A binder that lies against a helical protein has to solve two chemical problems at once: it must cover exposed hydrocarbon with side chains of matching shape, and it must accommodate the charged groups scattered alongside. Here the target is a putative antitoxin from a toxin-antitoxin system of Acetomicrobium hydrogeniformans ATCC BAA-1850, possibly just one domain of it, and the binder is a 92-residue protein with three helices. Every structure and outcome below is computed, and none comes from a laboratory measurement.

Target sequence: MSKRDWMLYVEGVLECIKKVEKYTGDMDFTLFEKDDKTVDAVIKNLETIGEAAGHIPDDIKTRHKDIPWK

Starting binder: SRSIRRRIRRSFLSVIKVMLPPLRRLVEALLDEDEDEDEDDEEEIEEEFRNILTYARLIVRVYRRLRGGDPVDDEALEREAEFIESGIEELQ

Predicted complex (target, then binder):
Amino acid sequence: MSKRDWMLYVEGVLECIKKVEKYTGDMDFTLFEKDDKTVDAVIKNLETIGEAAGHIPDDIKTRHKDIPWK
Amino acid sequence: SRSIRRRIRRSFLSVIKVMLPPLRRLVEALLDEDEDEDEDDEEEIEEEFRNILTYARLIVRVYRRLRGGDPVDDEALEREAEFIESGIEELQ
């Protein structure tokens, strides 16, 4: 995968970030917690952001195995 | 068990809002790459981007377990949530 192809995934991540910022705006934590439709929309965009990591070269993925759990 | 799950759900918005500004900044830096930029700077930006993407995947995984009918393993969920919160706090 070329660097240019990977940049298309990065552009998609930016679009997802903008949507999450829009959906969460000035929303109160209490209202967000109860608004299942908004929570689902936010999580779906975070899922798309996280899936971009699956298109990063495999040697990059190996570096994250050492993240401490405690 | 239910109190642990409720606490994790309440923290999600806060964690997401803390993560988004640095994530957006890194994404914009990757997209606004100049031909003259140092390869070492670019590599640092890419590594930080990969780190934040890992947290995004972990947030989604924790949320889906909280929402789904998956087996109850509240201690594992709490450890993952604490790991995410600690990592995101370091981004500030």

All mutations are in the binder. Each mutant is made from and compared with the parent, meaning the best design so far.

The first mutant changes leucine 13 to histidine and valine 27 to serine, both in helix 1, and is a better predicted binder. Like the leucine, His13 lies against the target's Asp28, Phe29 and Phe32, but it exchanges contact with Thr24 for a hydrogen bond to the backbone of Met27. A polar ring plausibly suits this mix of aromatic side chains and loop backbone. Ser27 keeps only target Leu14, giving up Val10 and Ile17. Neither mutation can be credited alone, and both pass into the new parent.

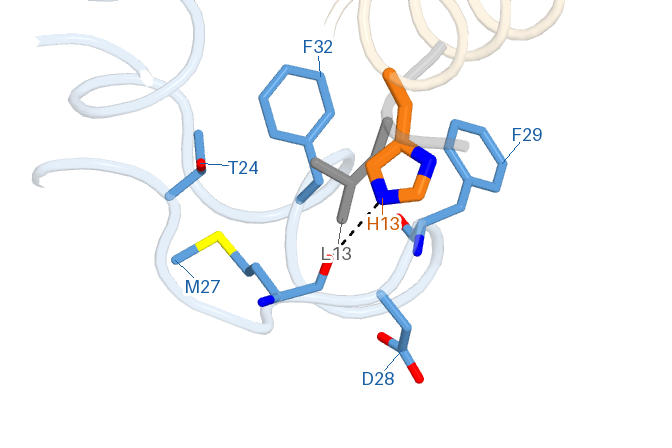
Leucine 13 to histidine near target Thr24, Met27, Asp28, Phe29 and Phe32, with the old side chain gray, the new one orange and target residues blue. Only one of the repeated predictions is pictured each time, with dashes for its possible hydrogen bonds; some don't hold up in repeat predictions, and the text doesn't count them.

Changing arginine 6 to tyrosine, leucine 31 to lysine, glutamate 47 to tyrosine and phenylalanine 49 to valine sends computed binding sharply down. No reliable complex emerges, so only the parent's contacts can guide us. There, Arg6 and Glu47 form salt bridges with the target's Glu33 and Arg63, Leu31 covers its Met7, Val10 and Glu11, and Phe49 covers its Trp6, Val10 and Val13. Disturbing ion pairs and nonpolar packing together may be too much.

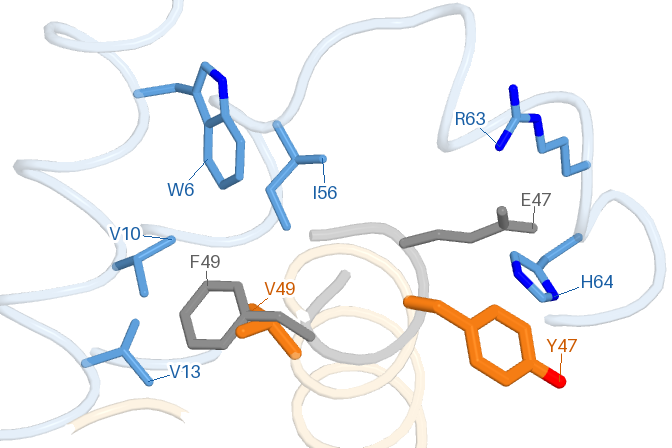
Phenylalanine 49 to valine and glutamate 47 to tyrosine, with target Trp6, Val10, Val13, Ile56, Arg63 and His64.

The next mutant combines valine 15 to methionine, isoleucine 16 to tryptophan, arginine 24 to lysine and leucine 31 to arginine. It underperforms badly in silico, again without a trustworthy structure. The parent's Ile16 fits against target Phe32 and Val42, where tryptophan may be too bulky, and Arg31 would bring charge to a partly nonpolar patch. Lys24 could in principle keep the salt bridge to target Glu21, and Val15 has no steady contact to lose.

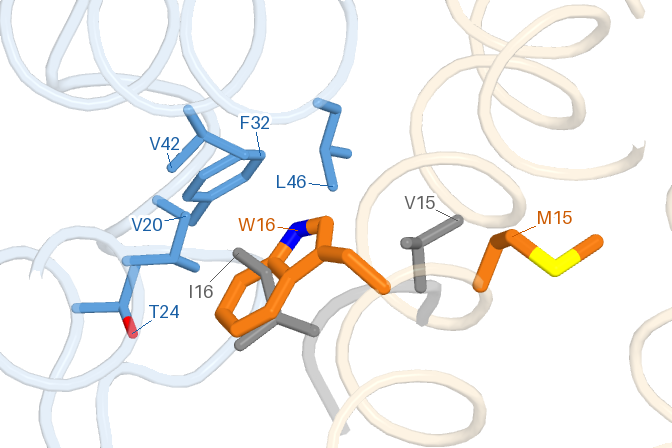
Isoleucine 16 to tryptophan and valine 15 to methionine, with target Val20, Thr24, Phe32, Val42 and Leu46.

Alanine 56 to leucine, in helix 2, gives a far better predicted binder. The alanine only grazes target Ile49, and the leucine only grazes Ile49 and Leu46, so direct contact explains little. Elsewhere, however, the binder's Leu20 now reaches target Leu46, its Arg24 reaches Leu14, and its Thr54 reaches Ile60. The larger side chain may fill spare room and settle both helices against the target. This mutant becomes the parent.

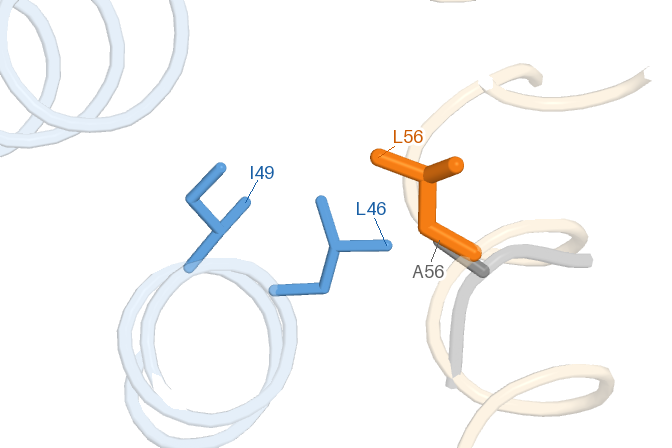
Alanine 56 to leucine beside target Leu46 and Ile49.

Histidine 13 to leucine together with serine 86 to alanine is expected to hurt greatly. Leu13 regains target Thr24 but cannot hydrogen-bond to the Met27 backbone, and the binder's Ile16 slips off target Phe32. Position 86, in helix 3, has no steady target contact with either side chain. The lost hydrogen bond may contribute, but an indirect effect of Ala86 cannot be excluded.

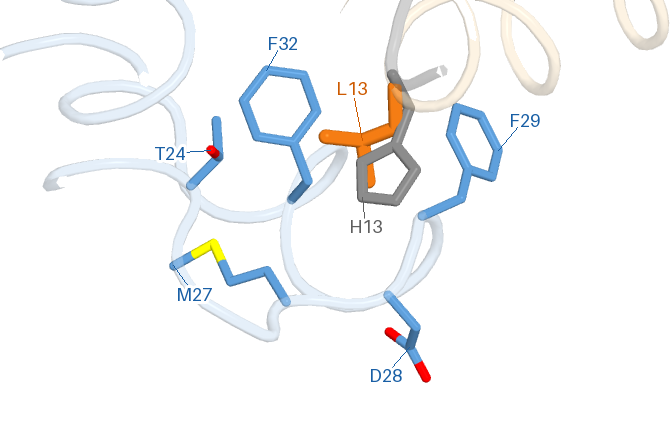
Histidine 13 to leucine, with target Thr24, Met27, Asp28, Phe29 and Phe32.

With phenylalanine 12 to serine and lysine 17 to glutamine, computed binding falls steeply. In the parent, Phe12 spreads across a hydrophobic patch formed by the target's Phe32, Val42, Ile43 and Leu46, and the small, polar serine holds none of it. Lys17 merely brushes target Met27 before its replacement, so the missing ring is the likelier cause.

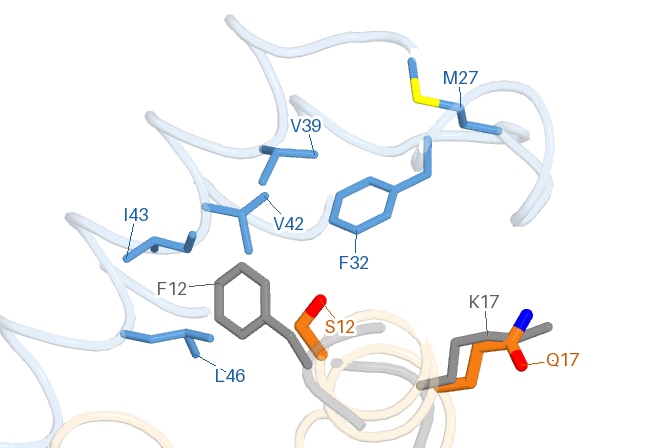
Phenylalanine 12 to serine and lysine 17 to glutamine, with target Met27, Phe32, Val39, Val42, Ile43 and Leu46.

Arginine 79 to glutamate, in helix 3, leaves computed binding about level. The arginine forms a salt bridge with Asp66 in a target loop, whereas the glutamate has no steady partner. This ion pair evidently adds little, perhaps because water solvates both charges well. The parent keeps Arg79.

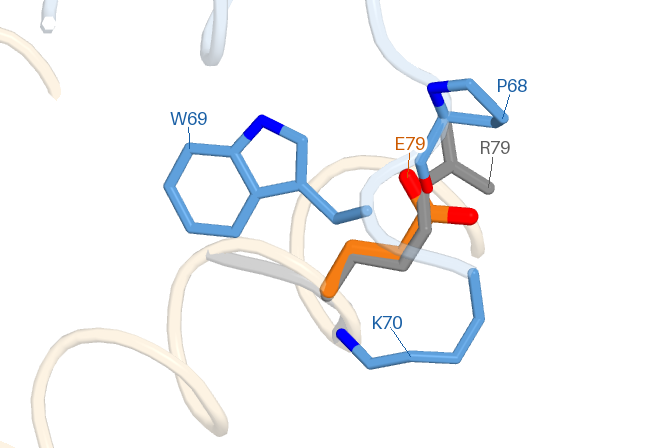
Arginine 79 to glutamate near target Pro68, Trp69 and Lys70, with the old binder laid onto the new pose.

Leucine 31 to phenylalanine with arginine 79 to phenylalanine makes a much poorer predicted binder. Phe31 retains target Glu11 but loses Met7 and Val10, while Phe79 moves from target Asp66 to Pro68. The binder's Phe49 and Leu53 also lose target Tyr9. Since the Asp66 salt bridge appears dispensable, suspicion falls on position 31, where a rigid ring may fit less well than a branched chain.

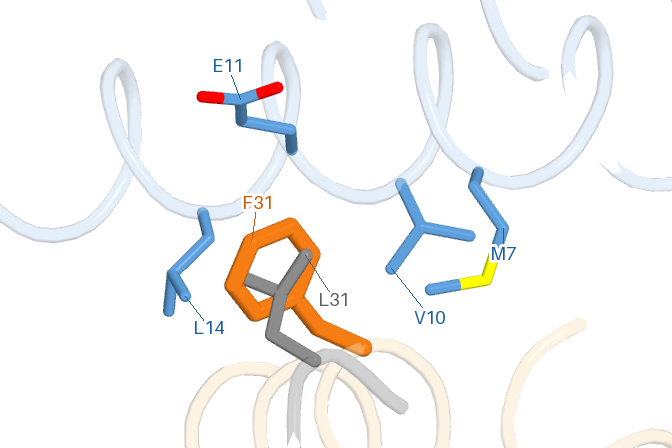
Leucine 31 to phenylalanine, with target Met7, Val10, Glu11 and Leu14.

Arginine 79 to lysine performs much like the parent in silico and is not adopted. Lysine preserves the salt bridge to target Asp66. Keeping the charge and reversing it thus come to about the same thing.

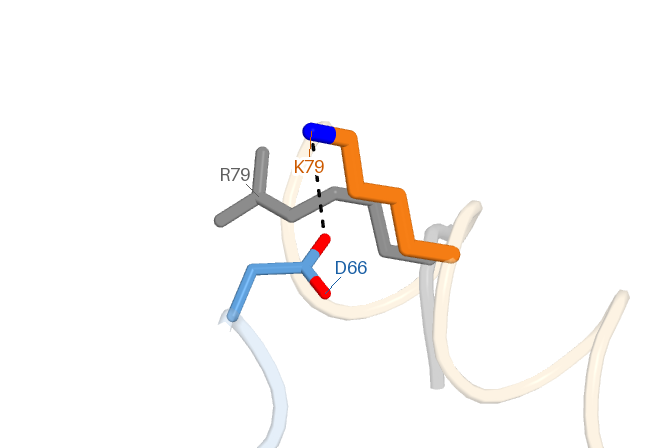
Arginine 79 to lysine beside target Asp66.

Another mutant carries arginine 24 to glutamate, threonine 54 to glycine, arginine 61 to histidine and arginine 64 to lysine. Its computed binding drops a long way. Glu24 places a negative charge near target Glu21, turning attraction into likely repulsion. Gly54 abandons target Ile56, Pro57 and Ile60 and may also loosen helix 2. The other mutations look milder, as His61 rests on target Lys70 and Lys64 still pairs with target Glu47.

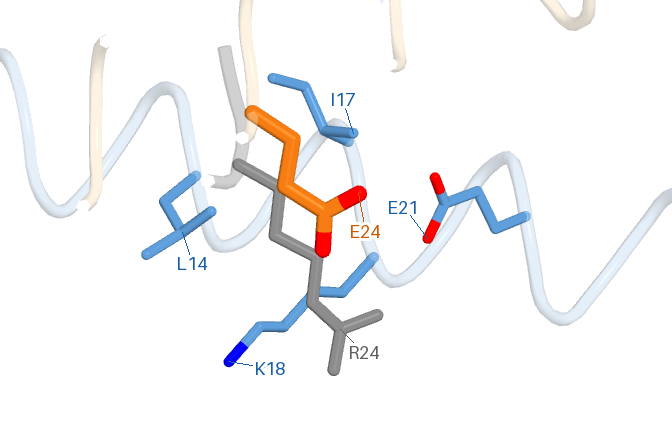
Arginine 24 to glutamate, with target Leu14, Ile17, Lys18 and Glu21.

Proline 21 to arginine is expected to hurt. Both side chains make only glancing contact with target Glu21, and the new positive charge finds no salt bridge. The neighboring binder residue Leu20 loses target Leu46, which suggests that the proline shapes helix 1 in a way that helps its neighbors fit.

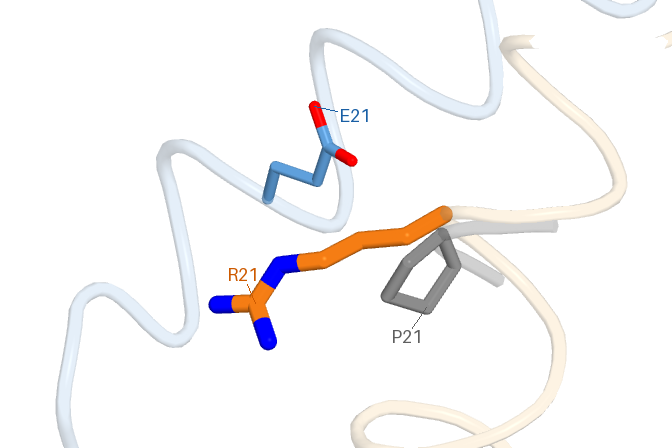
Proline 21 to arginine beside target Glu21.

Combining leucine 20 to methionine, leucine 31 to phenylalanine, glutamate 46 to aspartate and arginine 67 to serine yields a far poorer predicted binder. Its placement is too uncertain to read. In the parent, Leu20 nestles among target Ile17, Val20 and Leu46, Glu46 leans on target Trp6, and Arg67 pairs with target Asp40. All of these are put at risk, along with the packing of Leu31, so the cause stays unresolved.

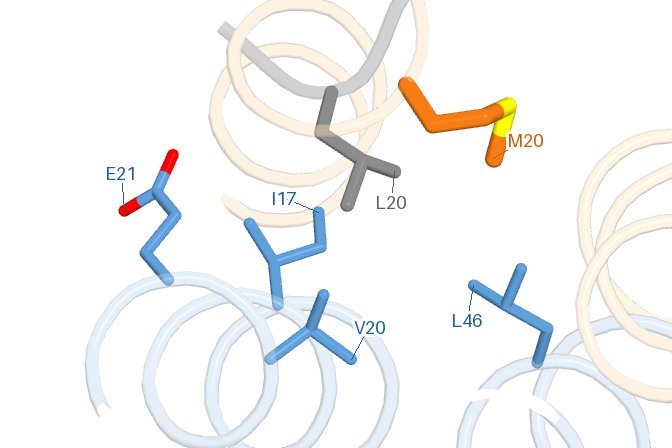
Leucine 20 to methionine, laid onto the parent's pose, with target Ile17, Val20, Glu21 and Leu46.

When arginine 10 to phenylalanine accompanies phenylalanine 49 to asparagine, the mutant underperforms by a wide margin in silico. Position 10 touches target Phe29 either way. Asn49, however, lets go of target Trp6, Tyr9 and Val13, and the whole binder shifts. A short amide is probably a poor substitute for a ring on this aromatic and aliphatic surface.

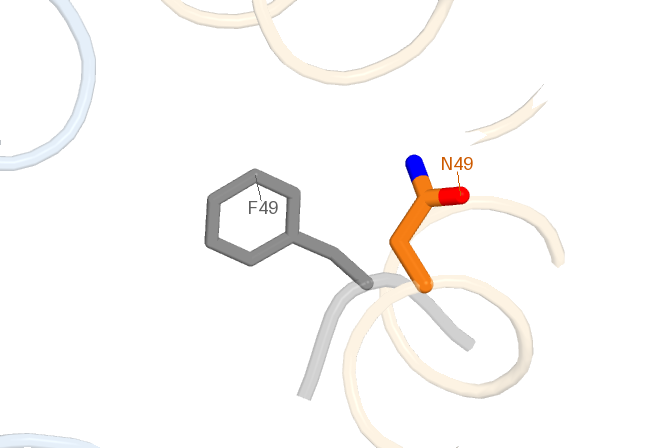
Phenylalanine 49 to asparagine, with the old binder laid onto the new pose and no target residue close enough to draw.

The set of isoleucine 16 to valine, arginine 24 to histidine, threonine 54 to isoleucine and tyrosine 63 to phenylalanine is expected to hurt severely. The shorter Val16 no longer reaches target Phe32 or Val42, and His24 offers target Glu21 a hydrogen bond in place of a salt bridge. Ile54 moves over to target Ile67, while Phe63 keeps target Ile43 but loses Val39. Several modest losses may be adding up.

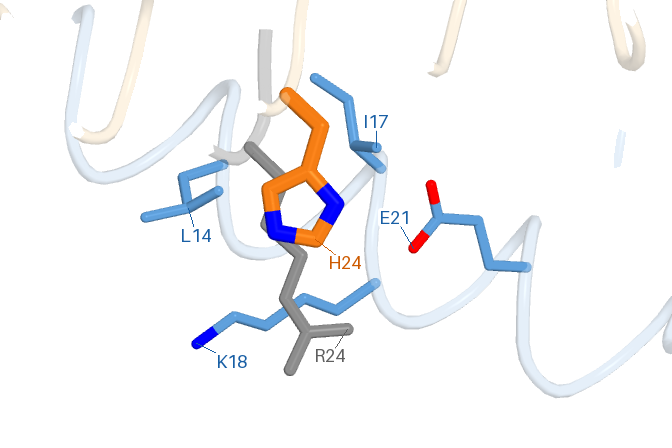
Arginine 24 to histidine, with target Leu14, Ile17, Lys18 and Glu21.

With arginine 9 to lysine, lysine 17 to arginine, tyrosine 63 to arginine and arginine 64 to lysine, the mutant outperforms the parent in silico. Lys9 adds target Glu33 to its contact with Phe29, and Arg17 stays at the fringe by target Met27. The binder's Arg63 gives up target Val39, but it, Lys64 and Arg67 all lie against target Ile43, with Lys64 still bridging to Glu47. Long basic side chains plausibly suit this spot, since their hydrocarbon stems cover the isoleucine while their tips approach acidic neighbors. The mutations are carried forward as a group.

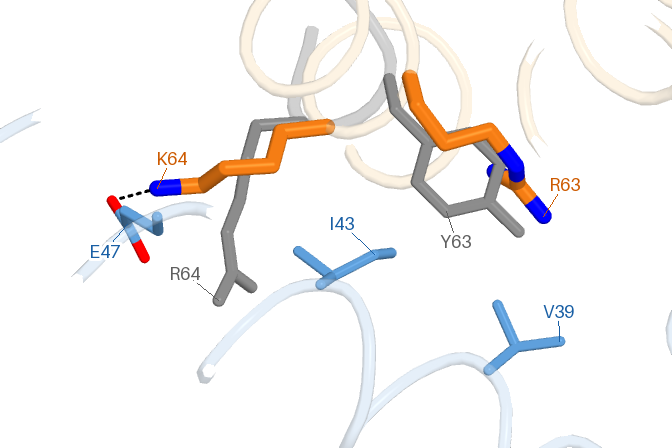
Arginine 64 to lysine and tyrosine 63 to arginine, with target Val39, Ile43 and Glu47.

On this parent, histidine 13 to leucine with leucine 53 to isoleucine is expected to make little difference, and neither is kept. Leu13 holds target Phe29 and Phe32 without the Met27 hydrogen bond, and Ile53 loosens its hold on target Tyr9. The binder's Arg17 gains a hydrogen bond to the backbone of target Gly25, which may compensate. Set beside the earlier Leu13 mutant, this suggests that the value of His13 depends on context.

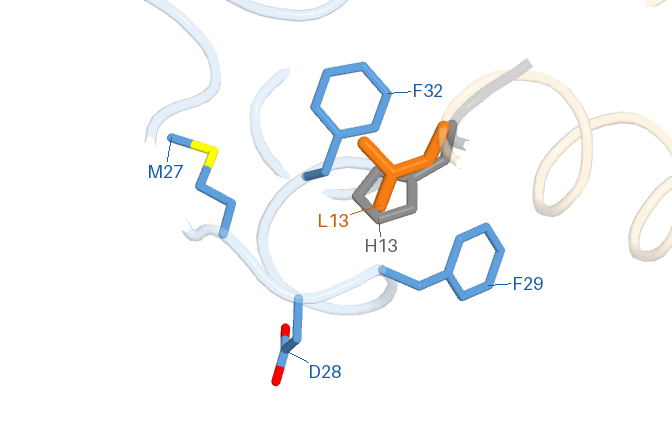
Histidine 13 to leucine, with target Met27, Asp28, Phe29 and Phe32.

Computed binding goes far down with leucine 20 to valine, leucine 53 to alanine, valine 60 to isoleucine and arginine 67 to proline. Val20 leaves the target's Ile17, Val20 and Leu46 and touches only its Glu21, and Ala53 falls short of target Tyr9. Pro67 forfeits the salt bridge to target Asp40 and may distort the helix. Ile60 keeps the valine's contacts with target Leu46 and Glu47, making it the least likely culprit.

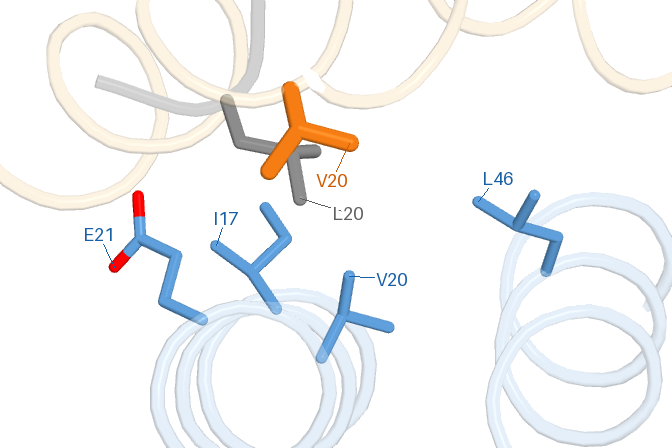
Leucine 20 to valine, with target Ile17, Val20, Glu21 and Leu46.

Glutamate 47 to serine is about as good a predicted binder as the parent, which stands. In this parent the glutamate has no steady target contact, and serine just skims the target's Arg63, so little is lost or gained.

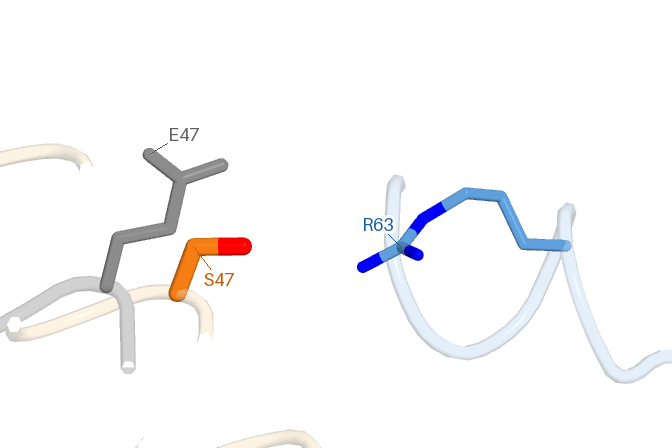
Glutamate 47 to serine near the target's Arg63.

Arginine 50 to lysine leaves computed binding essentially unchanged and is not retained. The lysine lies more firmly against target Trp6 than the arginine does, but this conservative exchange brings no evident benefit.

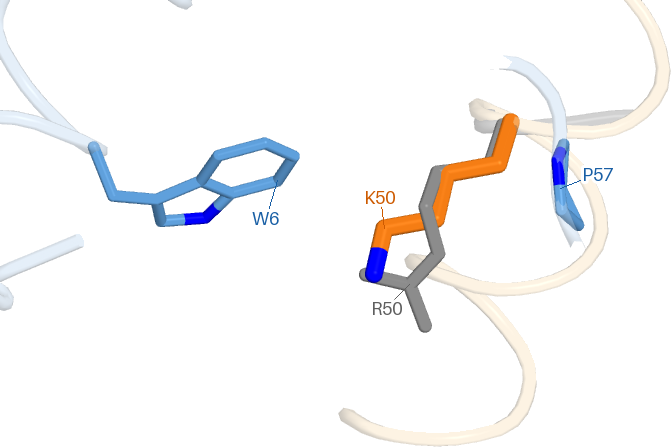
Arginine 50 to lysine, with target Trp6 and Pro57.

The best design overall is therefore the parent carrying Lys9, His13, Arg17, Ser27, Leu56, Arg63 and Lys64. It is a far better predicted binder than the starting design, and its interface is modelled with confidence.

Final binder: SRSIRRRIKRSFHSVIRVMLPPLRRLSEALLDEDEDEDEDDEEEIEEEFRNILTYLRLIVRVRKRLRGGDPVDDEALEREAEFIESGIEELQ

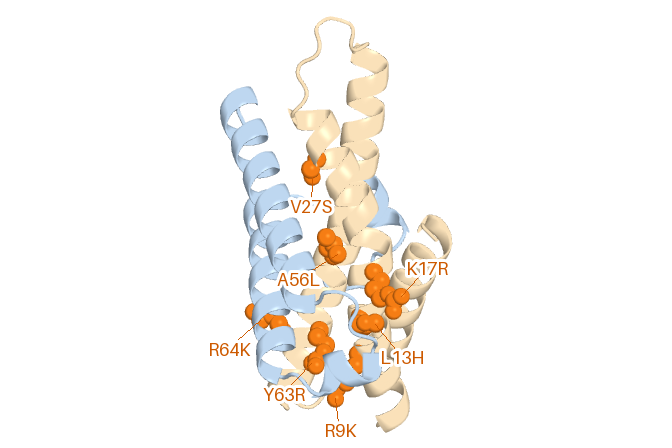
The whole final complex, with the target pale blue, the binder pale orange and the side chains that differ from the start as orange spheres.

The predictions favor a binder that covers this target's hydrophobic surface closely with two helices. They favor aromatic rings at binder position 12, over target Phe32, Val42, Ile43 and Leu46, and at position 49, over target Trp6, Tyr9, Val10 and Val13. Branched aliphatic chains suit the rest: Ile16 against target Val20, Phe32 and Val42, Leu20 against target Ile17, Val20 and Leu46, and Leu31 against target Met7 and Val10. Most of these preferences are inferred from mutants with several changes. The firmest evidence supports leucine over alanine at 56 and proline over arginine at 21, both apparently acting through the fit of other residues.

Around this core, the predictions favor positive charge facing the target's acids, with binder Arg24 at target Glu21, Lys64 at Glu47 and Arg67 at Asp40, and a basic residue at 63 alongside. Histidine suits position 13, though leucine can be tolerated, and positions 47, 50 and 79 allow some freedom. The changes to avoid are shrinking the core side chains or making them polar, putting a ring or a charge at 31, facing target Glu21 with an acid, and introducing glycine or proline into the contact face of helix 2.